# Designing a minibinder for bacterial protein YyaQ

Target, YyaQ: MNQREFLLTHAANQYGISPEYLWEKLPSYAVLRHNNVRAKWFALIANVPKIKLGLKGEGNVEIANFKCIPELVGVLRQDKNILPAYHMNKEHWITVVLDNGIPDDELCQFQLMEESYRLTER

Starting binder: SALEAFVRMVAERARRKAAGEELSEEEQDDQDEVQFQLIALAEAGVGLEEIAENIFKNFLVRHPDWLERQ

All structures and binding effects here come from computation, and none has been tested experimentally.

## L41D and E43Q

Problem: Are binder mutations L41D and E43Q predicted to improve binding?

Solution: No, they make predicted binding far worse. L41 packs against target W23 and L26, whereas D41 offers just a hydrogen bond to W23. Q43 still hydrogen-bonds to target H87 but lacks the salt bridge to K52. Putting a charge against a hydrophobic patch and removing an ion pair could both be costly.

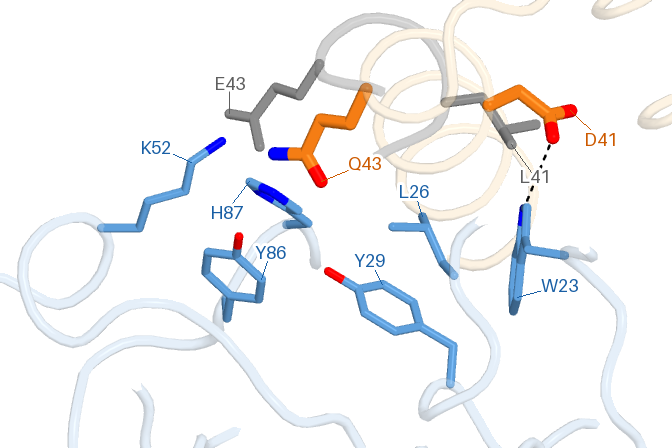
L41D and E43Q near target W23, L26, K52 and H87, with old side chains gray, new ones orange and target residues blue. Each close-up shows one of several predicted models, with close polar atoms joined by dashes; the text counts only contacts that most of the models share.

## D32W and E33D

Problem: In the model, do D32W and E33D undermine what the current lead does well?

Solution: Yes, severely. Binder D32 hydrogen-bonds to target N89 and W93; tryptophan instead lies against K67, N89 and H92. Binder D33, one carbon shorter than glutamate, loses the hydrogen bond to the target's W41 backbone. The added bulk apparently cannot make up for the missing bonds.

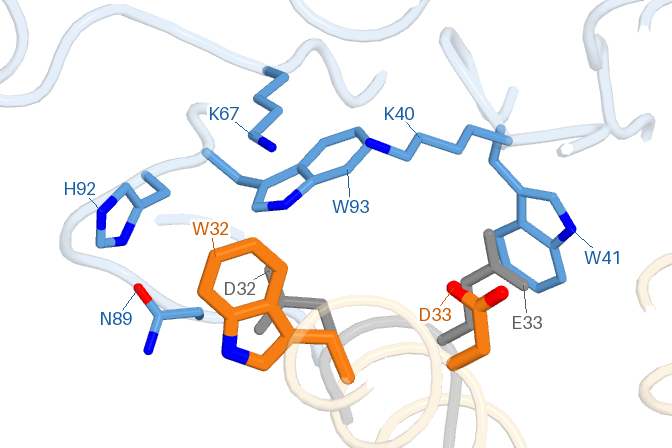
D32W and E33D beside target W41, K67, N89, H92 and W93.

## I39S and A40R

Problem: Is the I39S/A40R mutant predicted to hold the target as well as before?

Solution: No, far less well. Originally, binder I39 rests on target H87, and A40 grazes L26, Y29 and H87. The mutant cannot be placed reliably, so its contacts offer no explanation. A long, charged arginine may fit poorly in this largely nonpolar spot.

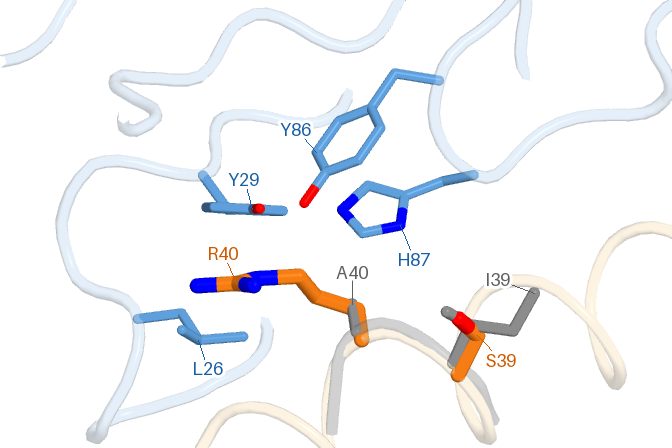
I39S and A40R with target L26, Y29 and H87.

## E33K and Q35M

Problem: Is the E33K/Q35M mutant a predicted improvement over the current lead?

Solution: No, it is a step backward. Binder K33 still touches target W41, but its hydrogen bond moves to the A39 backbone. M35 gives up glutamine's contacts with target H87 and M88. Binder D29 also loses its salt bridges to target K40 and K67, perhaps because a new positive charge disturbs this basic region.

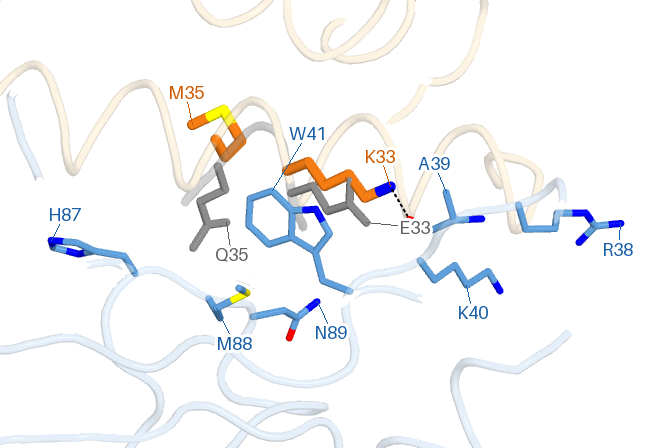
E33K and Q35M near target A39, W41, H87 and M88.

## E26D and Q35L

Problem: Should we expect E26D and Q35L to boost binding?

Solution: No, expect little change, and the lead stays. Binder D26 preserves the salt bridges to target R38 and K40. L35 only brushes target H87, losing glutamine's backbone hydrogen bond there and its packing on M88, which suggests those contacts are dispensable.

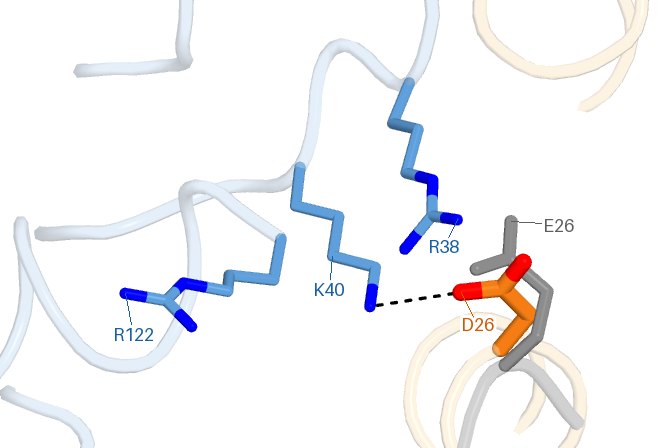
E26D with target R38, K40 and R122.

## F36Y and A40M

Problem: Do F36Y and A40M improve modeled binding?

Solution: No, they make it much worse. Binder F36 nestles among target W23, Y29, W41, L44, H87 and M88. Tyrosine keeps these neighbors, but the backbone hydrogen bond to H87 disappears, as does binder E33's to W41. M40 adds packing on target W23, L26 and Y29, so crowding by either larger residue is plausible.

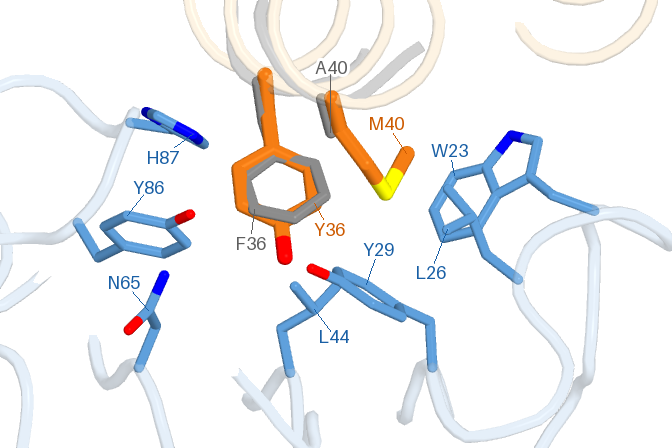
F36Y and A40M among target W23, L26, Y29, L44 and H87.

## E25D and A40I

Problem: Are E25D and A40I predicted to undermine the current lead?

Solution: Yes, they weaken it. Shortening binder E25 breaks its salt bridge to target R122. I40 gains contact with target W23, L26 and Y29, but binder L41 leaves L26, and hydrogen bonds to target W93 and H87 vanish. Filling this space may displace neighboring contacts.

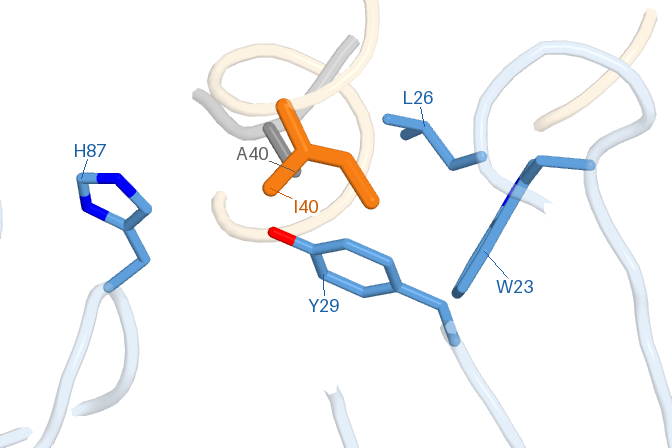
A40I facing target W23, L26, Y29 and H87.

## Q37T and I39N

Problem: Does the modeled Q37T/I39N mutant still hold the target as well as before?

Solution: Yes, and even better, so it becomes the current lead. Binder T37 keeps contact with target W23 while giving up W41. N39 packs on target H87 as isoleucine did, and its amide adds a backbone hydrogen bond there as binder Q35 loses its own. Binder N54 also gains a bond to target W23. These polar pairings may help, though neither mutation is tested alone.

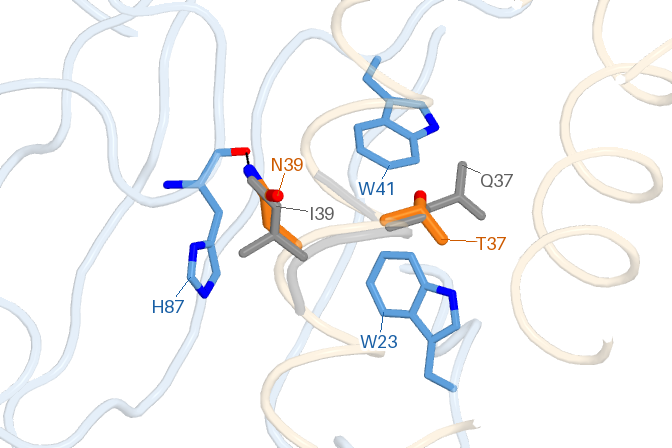
Q37T and I39N with target W23, W41 and H87.

## E25Q and D32T

Problem: Is the E25Q/D32T mutant a computed improvement over the current lead?

Solution: No, it falls behind. Neutral binder Q25 cannot form the salt bridge to target R122. T32 lies against target M88 and W93 without aspartate's hydrogen bonds to N89 and W93, and binder N39 loses its bond to H87. Either carboxylate could be the important loss.

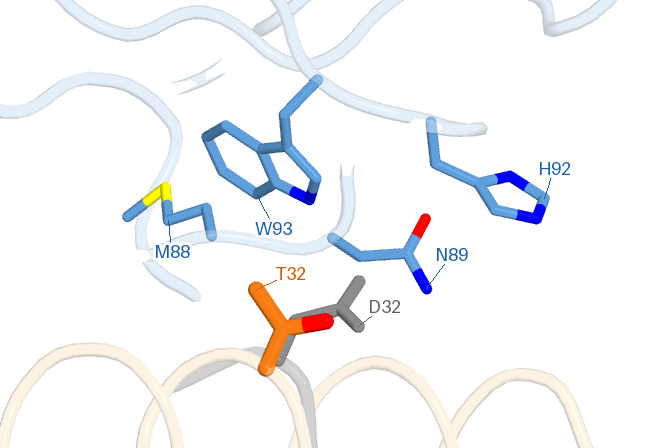
D32T near target M88, N89 and W93.

## L41I and V61Y

Problem: Should we expect a binding boost from L41I and V61Y?

Solution: No, expect a steep decline. Binder I41 retains target W23 but loses L26. On the third helix, Y61 packs against target R33 and A39, where valine only skimmed R33. Isoleucine's branching or tyrosine's bulk may fit badly, but the modest contact changes do not explain so large a drop.

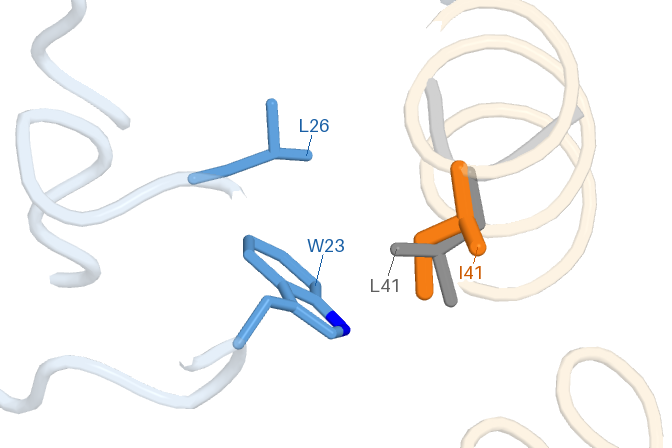
L41I beside target W23 and L26.

## F36L and E43Y

Problem: Are F36L and E43Y predicted to strengthen binding?

Solution: No, they weaken it. The smaller binder L36 loses target W23 and Y29 and the backbone hydrogen bond to H87. Y43 still touches target K52, but without glutamate's salt bridge or its hydrogen bonds to Y86 and H87. An underfilled pocket and a broken polar network are both likely costs.

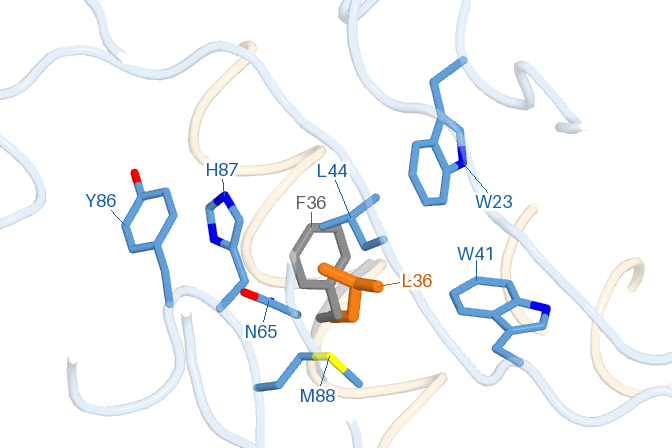
F36L among target W23, W41, L44, H87 and M88.

## A5L and E26D

Problem: Do A5L and E26D undermine the current lead's predicted binding?

Solution: No, they build on it, and both are carried forward. In the lead, binder E26 has only a glancing contact with target K40; D26 forms salt bridges to R38 and K40. Binder position 5, on the first helix, makes no lasting target contact with either residue, though leucine might steady the fold. Since E26D earlier gave no gain alongside Q35L, it cannot take sole credit.

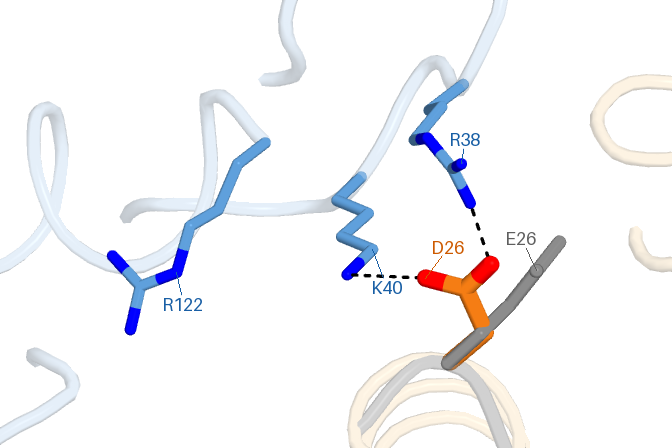
E26D near target R38, K40 and R122.

## Q35Y and R62M

Problem: Is the Q35Y/R62M mutant expected to grip the target as well as before?

Solution: No, less well. Binder Y35 leaves target M88 and hardly reaches H87. M62 relieves a like-charge approach to target K40 and keeps A39, but forfeits arginine's hydrogen bond to the R38 backbone. Binder D26 and D29 lose their salt bridges to K40, although binder D30 gains one. Arginine may help position this target loop despite its charge.

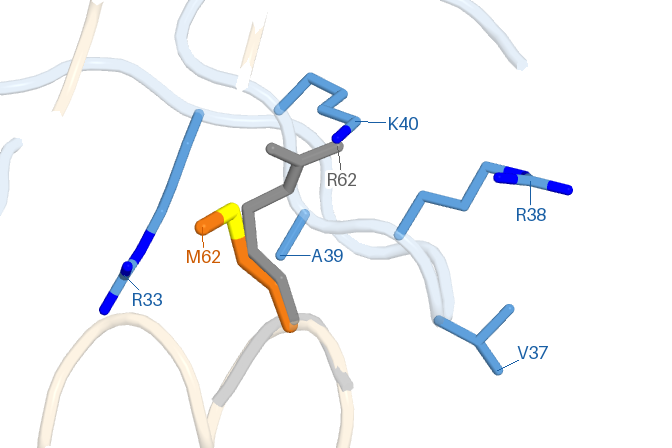
R62M beside target R38, A39 and K40.

## E33Q and N54E

Problem: Does the E33Q/N54E mutant improve on the current lead in the model?

Solution: No, it is on par and is not kept. Binder Q33 stays against target W41 without the backbone hydrogen bond. E54 retains asparagine's bond to target W23 and adds packing, while binder K17 gains a salt bridge to target E91. Gains and losses may cancel.

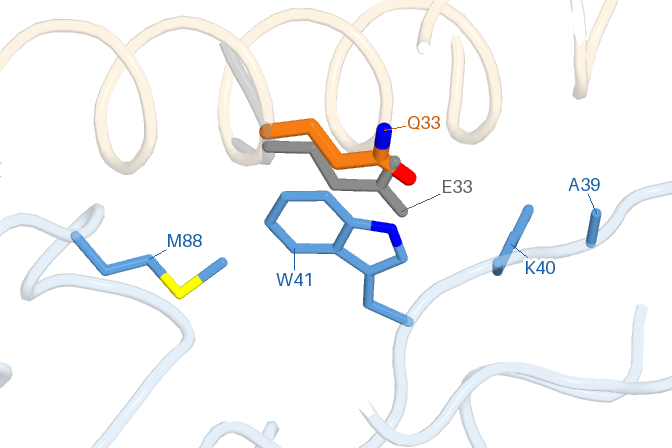
E33Q with target A39, K40, W41 and M88.

## D29A and N54Q

Problem: Should we expect D29A and N54Q to boost binding?

Solution: Yes, a boost is likely, and this mutant becomes the current lead. Binder A29 still touches target K40 but gives up salt bridges to K40 and K67. Q54 packs on target W23 in place of a hydrogen bond. Meanwhile, binder N58 gains hydrogen bonds to target R33 and W41 and packs on W41, so a better-seated third helix may outweigh the lost ion pairs.

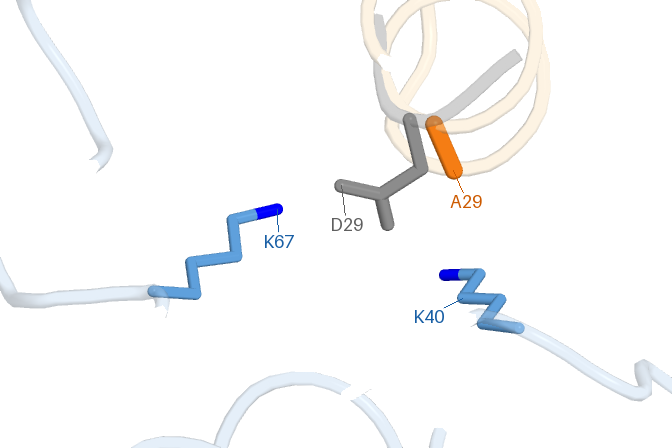
D29A near target K40 and K67.

## E25R and F36Y

Problem: Do E25R and F36Y improve predicted binding?

Solution: No, they make it far worse. Binder R25 replaces the salt bridge to target R122 with a positive charge near both R38 and R122. The binder shifts, and Y36 retains only target W41 and M88 from phenylalanine's pocket. Repulsion and a poorly accommodated hydroxyl could each contribute.

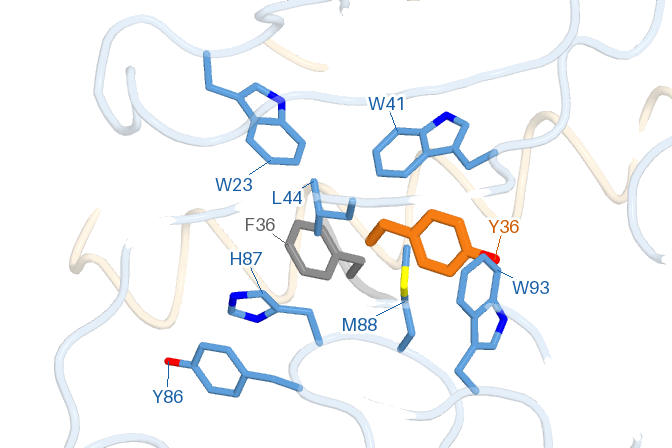
F36Y with target W23, W41, L44, H87 and M88.

## A29K and A40L

Problem: Are A29K and A40L expected to undermine the current lead?

Solution: Yes, they set it back. Binder K29 leaves target K40 and hydrogen-bonds to the V37 backbone. L40 packs on target W23, L26, Y29 and H87, which alanine only grazes. However, the binder shifts, and its E25, D26 and D32 lose their bonds to target R122, K40 and N89, respectively. Added bulk or positive charge may push it out of register.

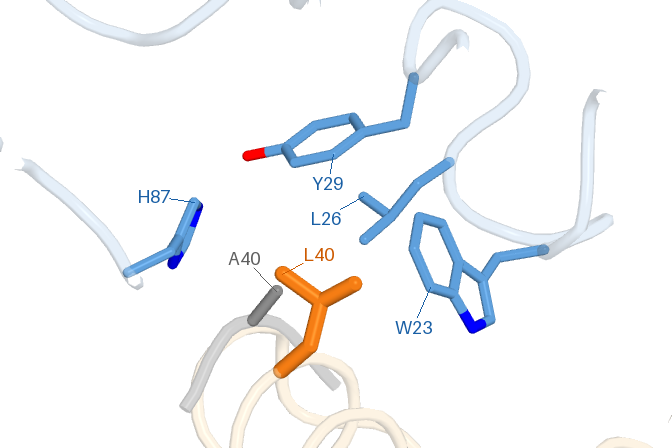
A40L against target W23, L26, Y29 and H87.

## The final design

The best design carries A5L, E26D, D29A, Q37T, I39N and N54Q. It has a confidently modeled interface and is predicted to bind far better than the starting binder.

Final binder: SALELFVRMVAERARRKAAGEELSEDEQADQDEVQFTLNALAEAGVGLEEIAEQIFKNFLVRHPDWLERQ

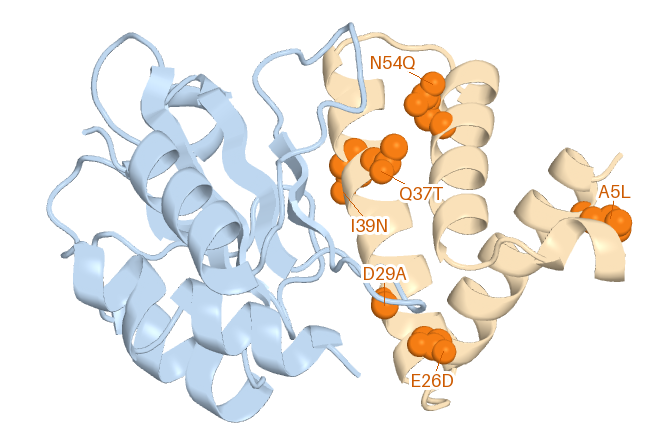
The final complex, with the target pale blue, the binder pale orange and side chains that differ from the start as orange spheres.

## What YyaQ wants from a binder

Because the mutations come in pairs, preferences at single positions are inferences. The predictions favor a hydrophobic center on the binder's second helix: F36 in the pocket lined by target W23, Y29, W41, L44, H87 and M88, L41 against W23 and L26, and a small alanine at binder position 40.

Around this center, they favor binder carboxylates: E25 for target R122, D26 for K40, D32 for N89 and W93, and E43 for K52, Y86 and H87. Binder N39 and E33 bond to the target backbone at H87 and W41, although glutamine at 33 appears tolerable. Compact T37 suits target W23, and position 29 needs no charge. On the third helix, binder Q54 meets target W23, N58 meets R33 and W41, and R62 bonds to the R38 backbone.

The predictions argue against enlarging binder position 40, replacing F36 or L41 even with close relatives, removing the carboxylates at 25, 32 or 43, and adding positive charge at 25, 29 or 33, near the target's basic residues.